# An antibody Fv against an Apibacter IscR-family regulator

The binder covers a largely helical surface of an IscR-family DNA-binding transcriptional regulator from Apibacter, where exposed leucines and phenylalanines lie among charged side chains and neighbouring loops. Nothing here is measured: all structures and effects on binding are computed.

Target sequence: MNDRHFTISMHILTLLAKNLDQWLPSAYIAGSLNLNPVIIRTALSKLQKQGFIETKEGKNGGSRLVRSPEKILLSEIYLSVYNQTSIGKLLPSPNPECCVGKKINQNISELNLCIEKVVFKQLEGVTLQDFSMKF

Starting Fv: VH: QVQLVQSGAEVKKPGASVKVSCKASGYTLTDYFMNWVRQAPRQGLEWMGMINPYNGKTRYAQKFKDRVTMTRDTSTSTVYMELSSLRSEDTAVYYCARQRGTSPGFPVIAYWGQGTLVTVSS VL: DIVMTQTPLSLSVTPGQPASISCRSSESLQSLRELLPLYWYLHKPGQPPQLLIYLSPINASGVPDRFSGSGSGTDFTLKISRVEAEDVGVYYCMQATQLPLTFGGGTKVEIK

Folding the sequences together gives this model.
């Protein structure tokens, strides 16, 4: 479940939320996360494609939010940057002649759905502004 | 409370243009994308496009791309949809509808205006 | 463009009985963390459309549990476990996997 993509996105978006009236240079962002610049560039590209940030090239360029952090839900960020299920992937070909193998994928899918609904509903109640106020 | 109040019904001749307004209250206009959806008589709902009121950028359904213009006036908290070169098949109820979230990739259209009937007749 | 096809075109239901509405997409809809970019709306005469289900199967705020969404791939269903008089109207599915957003043709639900 837990890779760093969500945390990287949250860190970047929090920096932008705390600097709303500025174009924040990618070098500043990379320095704050203390991560490989390729990782930062990839993350910024994804956030722009998903409609959270805009970028401006040039000497005075950088990144900024396209909307108020009070109106960006953590659930939106979660859906945009996660690509893995909460619990586990389904098996490709469990044995259908076994009573467990026959139903395991269906039952795990129902469990995954139940958990993802709870996660989404929890994150839907929290804004980027709410999160950013912790810093 | 979020409210979207649209301009009144209009009767137009073929070839004319119509501009429908949608005044937003209960929130800051620039925080959310606004969509336009229409419904012709005895037809289903049809998405026309959306505008980001923060920067004025638009995305239009290909069917309407050459005839539709969506704009906003942030000082009056109003968005506009203008449809030109009207035809009889453009007779419909036109709705503005606000997204719940901020991302165009995950539109949750939750708040709708009351609708504006546009009748195109000779 | 993704074509959304609904069946049936209309339903006449005895109050208290279940109803089921089918929606089929021309392309498979990709799930987002088990949630679908698939929505259900109820459109009553004289009112704007009302959101029932978003990111199927999540019920919108204030929508009772007798409404439930299900399905995956290309086949989706809205179920009403017990139809009440207030449920009368036209139901629409909508996909948001890609632009343009596209709606099904609608299913009219009536009380008999």
């Amino acid at each position: 479940m837990n890779d760093r993509h969500f945390t990287i996105s949250m860190h970047i978006l929090t920096l932008l939320a705390k600097n709303l009236d500025q174009w924040l240079p990618s070098a500043y962002i990379a320095g704050s996360l203390n991560l490989n610049p390729v990782i930062i560039r990839t993350a910024l590209s994804k956030l722009q494609k998903q409609g959270f940030i805009e970028t401006k090239e040039g000497k005075n360029g950088g990144s900024r939010l396209v909307r108020s952090p009070e109106k960006i839900l953590l659930s939106e960020i979660y859906l945009s940057v996660y690509n893995q299920t909460s619990i586990g992937k389904l098996l490709p070909s469990p044995n259908p002649e076994c009573c467990v193998g026959k139903k395991i994928n269906q039952n795990i899918s129902e469990l995954n759905l139940c958990i993802e609904k709870v996660v989404f509903k929890q994150l839907e109640g929290v804004t980027l502004q709410d999160f950013s106020m912790k810093f | 409370q979020v409210q979207l109040v649209q301009s009144g019904a209009e009767v137009k001749k073929p070839g004319a243009s119509v501009k429908v307004s949608c005044k937003a209250s209960g929130y800051t206009l620039t925080d959310y994308f606004m969509n336009w959806v229409r419904q012709a008589p005895r037809q289903g709902l049809e998405w026309m496009g959306m505008i980001n009121p923060y920067n004025g950028k638009t995305r239009y359904a290909q069917k309407f791309k050459d005839r539709v213009t969506m704009t906003r006036d942030t000082s009056t908290s109003t968005v506009y949809m203008e449809l030109s070169s009207l035809r009889s098949e453009d007779t419909a109820v036109y709705y503005c509808a606000r997204q719940r979230g901020t991302s165009p990739g995950f539109p949750v259209i939750a708040y709708w205006g009351q609708g504006t009937l546009v009748t195109v007749s000779s | 463009d993704i074509v959304m096809t609904q069946t049936p075109l209309s339903l006449s239901v005895t109050p208290g009985q279940p109803a089921s509405i089918s929606c089929r997409s021309s392309e498979s809809l990709q799930s987002l963390r088990e949630l679908l970019p698939l929505y259900w709306y109820l459109h009553k005469p004289g009112q704007p459309p009302q959101l029932l289900i978003y990111l199927s199967p999540i019920n919108a705020s204030g929508v009772p549990d007798r409404f439930s969404g299900s399905g995956s791939g290309t086949d989706f269903t809205l179920k009403i476990s017990r139809v009440e008089a207030e449920d009368v109207g036209v139901y629409y599915c909508m996909q948001a996997t890609q632009l343009p957003l596209t709606f099904g043709g609608g299913t009219k639900v009536e009380i008999k």

Numbering is sequential along each chain. Binder residues carry VH or VL, and unlabelled residues are the target's. Each mutant is built on, and compared with, the best design so far, the incumbent.

## CDR-L1 and CDR-H1

The first mutant changes VL Arg33 and VL Glu34, both in CDR-L1, to Gly, and predicted binding stays about level. VL Arg33 lies against Tyr78, Leu79 and Asn83, and VL Glu34 against Thr85, Asn112, Leu113 and Glu116. The glycines surrender nearly all of this, perhaps offset by a backbone hydrogen bond to Tyr82. The incumbent stays.

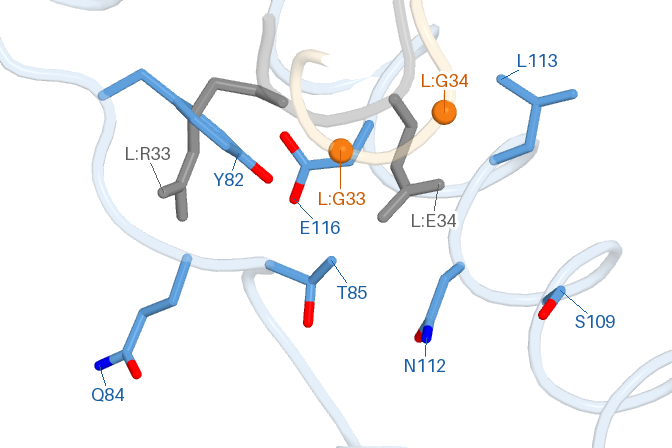
VL Arg33 and VL Glu34 to Gly near Tyr82 and Leu113, with old side chains gray, new ones orange and target residues blue. Only one of the repeated predictions is pictured each time, with dashes for its possible hydrogen bonds; only those that persist from model to model count as bonds in the text.

The mutant with VH Phe33 to Tyr and VL Ser31 to Gly looks, in the model, like a worse binder than the incumbent. Neither original residue holds a steady target contact, and the mutant cannot be placed reliably, so contacts offer no explanation. Both changes are dropped.

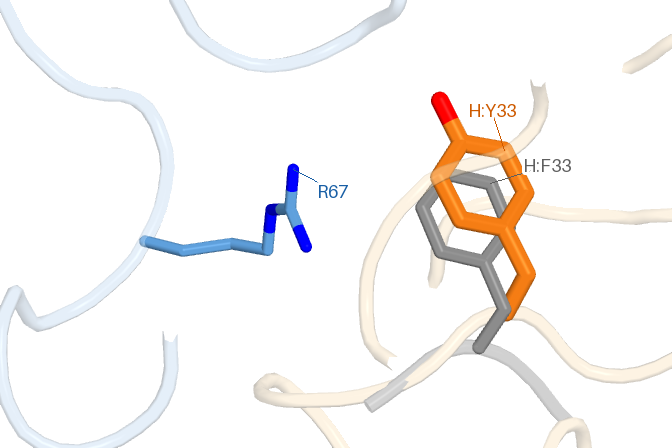
VH Phe33 to Tyr, shown with Arg67.

## CDR-H3 around Glu76

For VH Thr102 to Val, the predicted strength of binding grows. Threonine's hydroxyl bonds to Glu76. Valine, similar in size but nonpolar, gives that up, keeps the backbone bond to Glu76 and settles against Phe52, suggesting that this spot suits a small hydrophobic group. The change is kept.

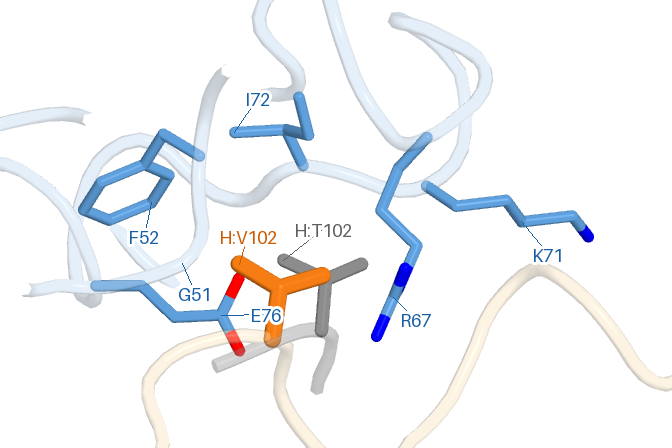
VH Thr102 to Val among Phe52, Arg67 and Glu76.

Together, VH Phe106 to Tyr, VL Leu32 to Gly and VL Pro57 to Val seem favorable to modelled binding. VH Tyr106 retains Leu79 and trades Ser80 for Glu76 and Phe120. Where leucine only grazes Leu79, VL Gly32 bonds through its backbone to Asn83 and Thr85, plausibly because glycine lets the loop approach. VL Val57 keeps proline's neighbours, Leu113 and Lys117. All three carry forward, their contributions unresolved.

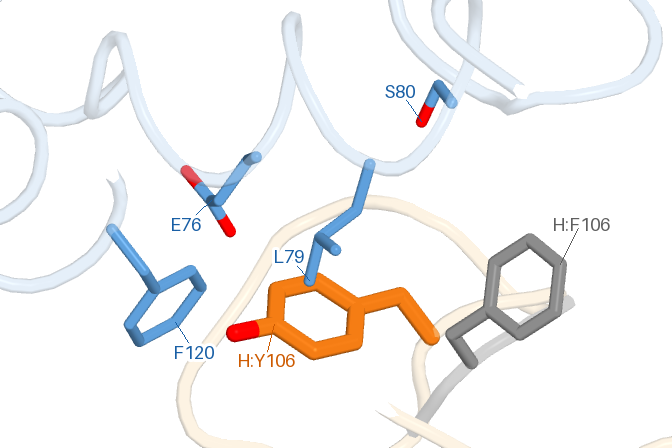
VH Phe106 to Tyr beside Glu76, Leu79 and Phe120.

## CDR-L1 around Glu116

With VH Asn55 to Arg and VL Leu35 to Lys in place, predicted binding is far weaker than the incumbent's. VH Asn55 has no steady partner, whereas VL Leu35 rests on Glu116 and Phe120. A charge there may be costly, but no dependable pose emerges to show it. Neither change is kept.

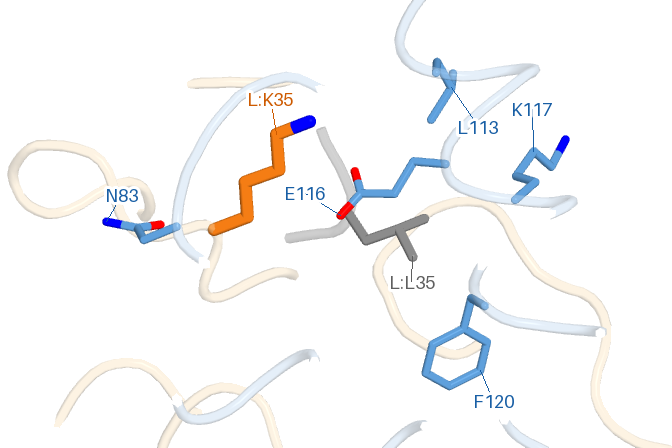
VL Leu35 to Lys, laid onto the earlier design's pose, near Glu116 and Phe120.

VL Leu35 to Arg, alone, sends computed binding sharply downward. Arginine reaches Leu79 and Phe120 but loses leucine's packing and backbone bond with Glu116, despite their opposite charges. The site apparently prefers a compact nonpolar side chain, and leucine stays.

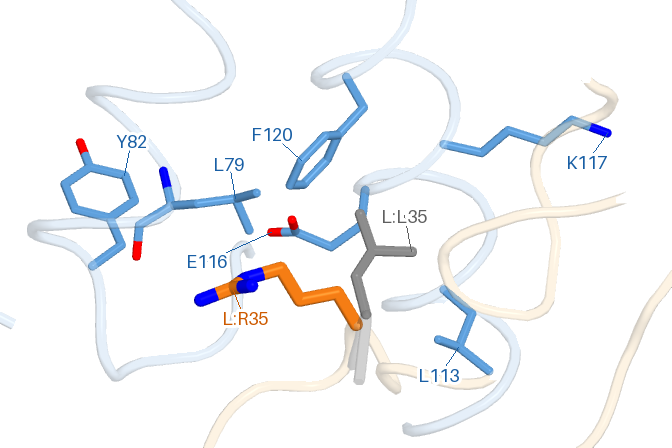
VL Leu35 to Arg among Leu79, Glu116 and Phe120.

The mutant with VH Thr30 to Asp and VL Arg33 to His is predicted to bind neither better nor worse than the incumbent. Histidine preserves the bonds to the Leu79 and Tyr82 backbones and replaces a salt bridge to Glu116 with a hydrogen bond. VH Asp30, like threonine, only brushes Arg67. The incumbent stands.

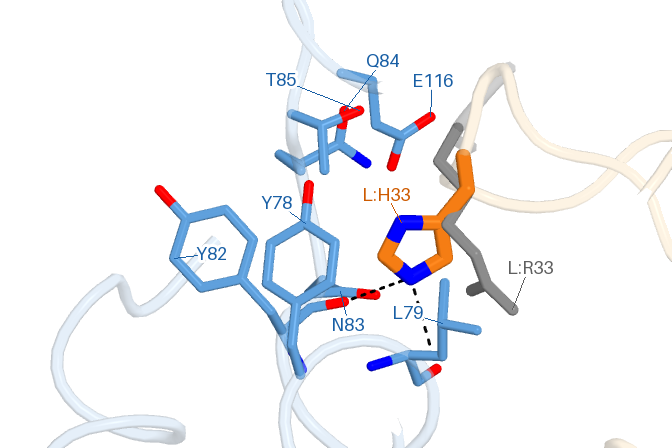
VL Arg33 to His beside Leu79, Tyr82 and Glu116.

## CDR-H3 and the VL loops

For VH Arg100 to Tyr with VH Ser103 to Ala, the expected strength of binding persists. The tyrosine exchanges a salt bridge to Glu124 for contact with Leu73. The alanine loses serine's bond to the Gln50 backbone but meets Phe52 and bonds through its own backbone to Glu76. Gains and losses may cancel, and neither change is adopted.

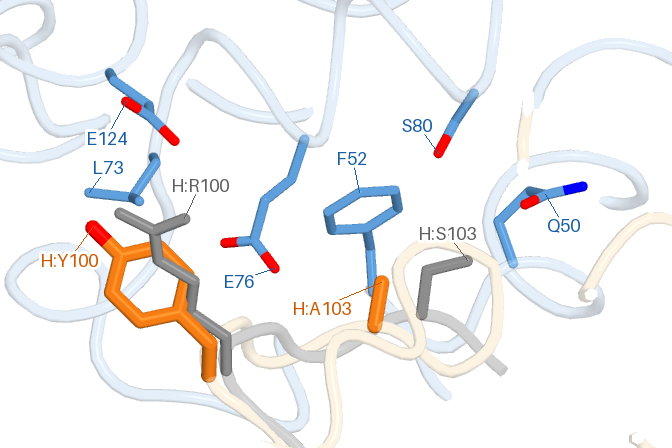
VH Ser103 to Ala and VH Arg100 to Tyr, with Phe52, Leu73 and Glu124.

Pairing VH Gln99 to His with VL Arg33 to His appears favorable to predicted binding. VL His33 again hydrogen-bonds to Leu79, Tyr82 and Glu116, while VH position 99 has no steady contact before or after. Since the earlier VL His33 mutant comes out level, VH His99 may help indirectly, perhaps by shaping CDR-H3, though it is never tried alone. VH Asp31 also gains a bond to Ser68. Both changes carry forward.

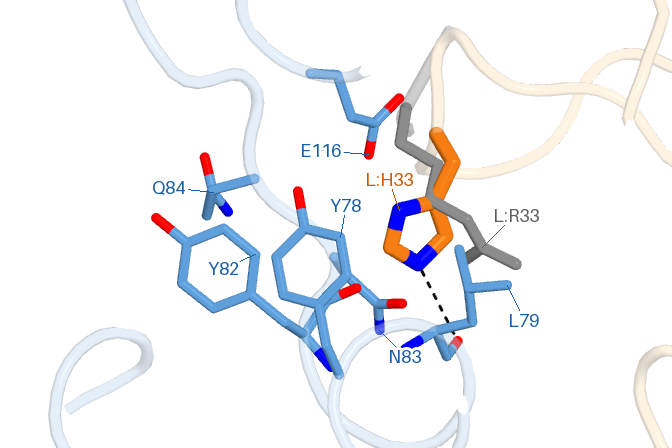
VL Arg33 to His among Tyr78, Leu79, Tyr82 and Glu116.

## CDR-L2 and the Phe120 helix

With VL Ile58 to Phe and VL Ala96 to Gly in place, modelled binding is stronger than the incumbent's. Like isoleucine, the phenylalanine lies against Lys117, Phe120 and Lys121, but its broader ring may cover them better. VL position 96, in CDR-L3, makes no lasting target contact either way. Both changes are kept.

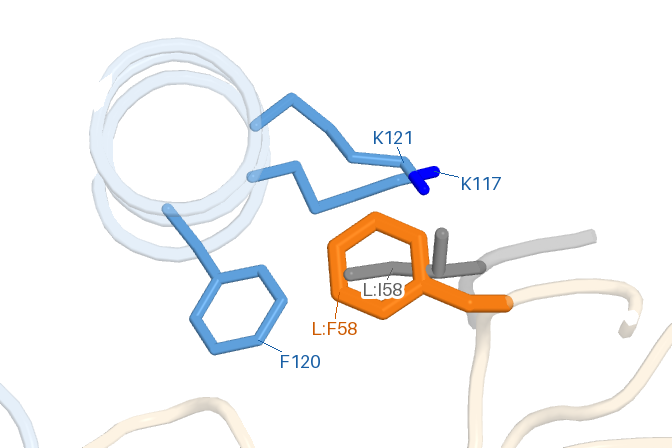
VL Ile58 to Phe beside Lys117, Phe120 and Lys121.

VH Arg100 to Gln plus VL Phe58 to Tyr moves predicted binding steeply downward. Glutamine forfeits the Glu124 salt bridge, while tyrosine keeps the ring's contacts and adds a bond to the Lys117 backbone. CDR-H1 also loses hydrogen bonds to Arg67 and Ser68, so the cost may be spread across the interface. The pair is discarded.

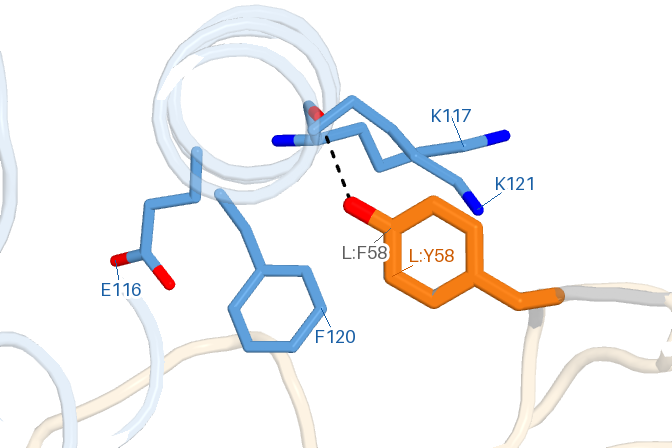
VL Phe58 to Tyr near Lys117, Phe120 and Lys121.

The mutant combining VH Arg100 to Gly, VL Tyr54 to Phe and VL Phe58 to Tyr looks like a far worse binder in the model. Glycine removes the Glu124 salt bridge, and framework residue VL Phe54 lacks the hydroxyl that bonds to Lys121 and Glu124. VL Tyr58 again bonds to Lys117, and the same CDR-H1 bonds disappear. Depriving Glu124 of both partners probably contributes. The incumbent remains.

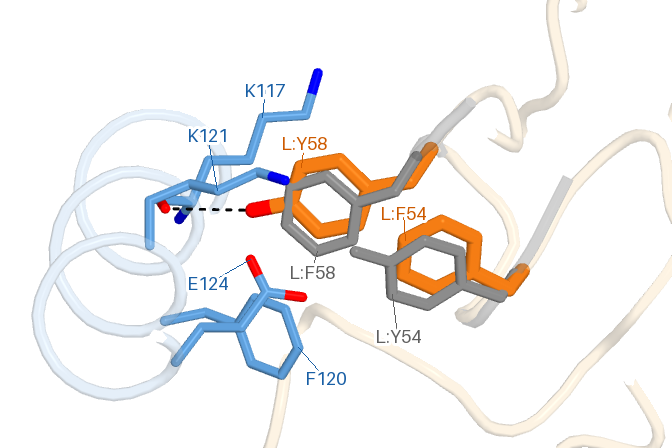
VL Phe58 to Tyr and VL Tyr54 to Phe, with Lys117, Lys121 and Glu124.

## The VH loops around Arg67

For VH Phe33 to Tyr with VH Ile109 to Leu, the computed strength of binding grows. Either ring only skims Arg67, and VH position 109 has no steady contact, so direct contacts do not explain the gain. Elsewhere, VH Val102 gains a backbone bond to Arg67. VH Tyr33 also appears in an earlier losing mutant, suggesting that the accompanying change or the background matters. Both changes are kept.

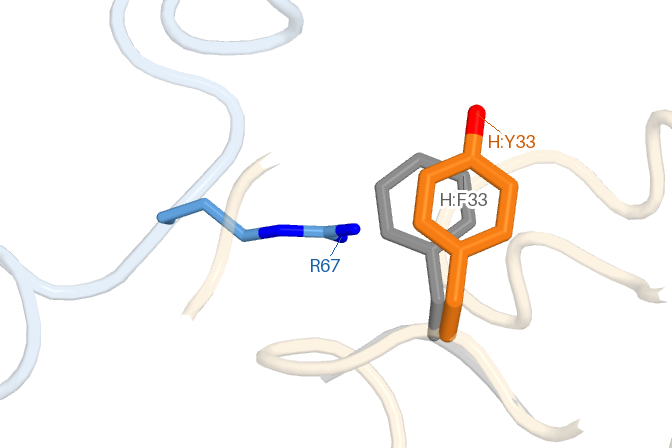
VH Phe33 to Tyr next to Arg67.

Taken together, VH Gly101 to Lys, VH Val102 to Met and VL Tyr54 to Lys seem highly unfavorable to predicted binding. Valine nestles among Phe52, Arg67, Lys71 and Ile72. Methionine, possibly too long, touches only Arg67 and loses both backbone bonds. VH Lys101 reaches Leu73 and Glu76, and VL Lys54 swaps two hydrogen bonds for a Glu124 salt bridge, but CDR-H1 again loses bonds. None carries forward.

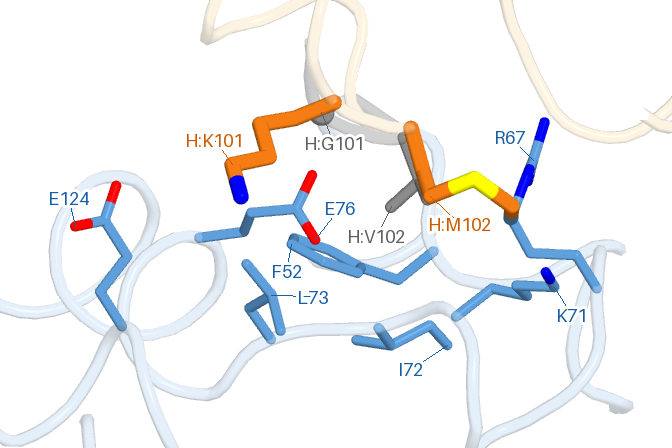
VH Val102 to Met and VH Gly101 to Lys near Phe52, Arg67 and Glu76.

With VH Tyr32 to Gln and VH Tyr106 to Met in place, binding is expected to be far weaker. Glutamine scarcely reaches Lys71, on which the tyrosine rests, and the CDR-H1 bonds to Arg67 and Ser68 vanish. Methionine retains Glu76 and Leu79 and adds Phe120. Either lost ring may help brace the loops, and both changes are dropped.

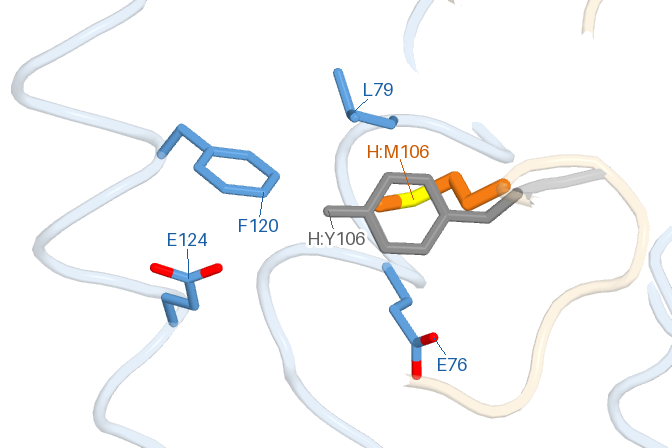
VH Tyr106 to Met beside Glu76, Leu79 and Phe120.

## The whole interface

The best design is the incumbent formed by adding VH Tyr33 and VH Leu109, and it is predicted to bind far better than the start. It also carries VH His99, VH Val102, VH Tyr106, VL Gly32, VL His33, VL Val57, VL Phe58 and VL Gly96.

Final Fv: VH: QVQLVQSGAEVKKPGASVKVSCKASGYTLTDYYMNWVRQAPRQGLEWMGMINPYNGKTRYAQKFKDRVTMTRDTSTSTVYMELSSLRSEDTAVYYCARHRGVSPGYPVLAYWGQGTLVTVSS VL: DIVMTQTPLSLSVTPGQPASISCRSSESLQSGHELLPLYWYLHKPGQPPQLLIYLSVFNASGVPDRFSGSGSGTDFTLKISRVEAEDVGVYYCMQGTQLPLTFGGGTKVEIK

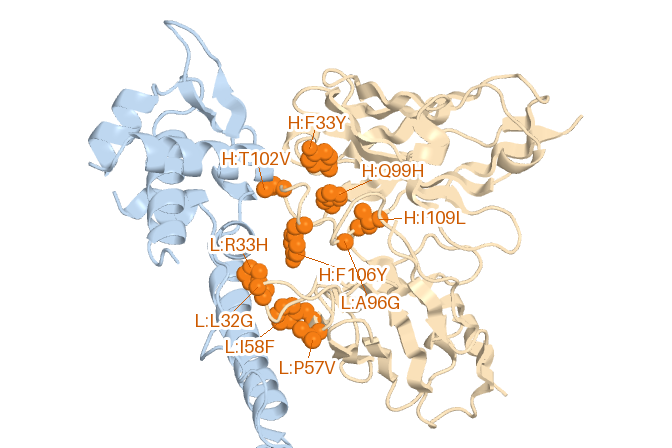
The final complex, with the target pale blue, the binder pale orange and side chains that differ from the start as orange spheres.

The predictions favor fitted nonpolar side chains surrounded by hydrogen bonds. The clearest evidence, from single changes, supports VH Val102 against Phe52 and VL Leu35 against Glu116 and Phe120. Combined changes point to aromatic rings at VH 32, VH 106 and VL 58, glycine at VL 32, and a hydrogen-bonding residue such as histidine at VL 33.

Favored designs also keep VH Arg100 and VL Tyr54 on Glu124, although one mutant loses the arginine without apparent cost. They retain the bonds from VH Thr30 and VH Asp31 to Arg67 and Ser68, whose loss accompanies several large predicted drops. The predictions argue against a positive charge at VL 35 and, less certainly, against a long side chain at VH 102 or tyrosine at VL 58.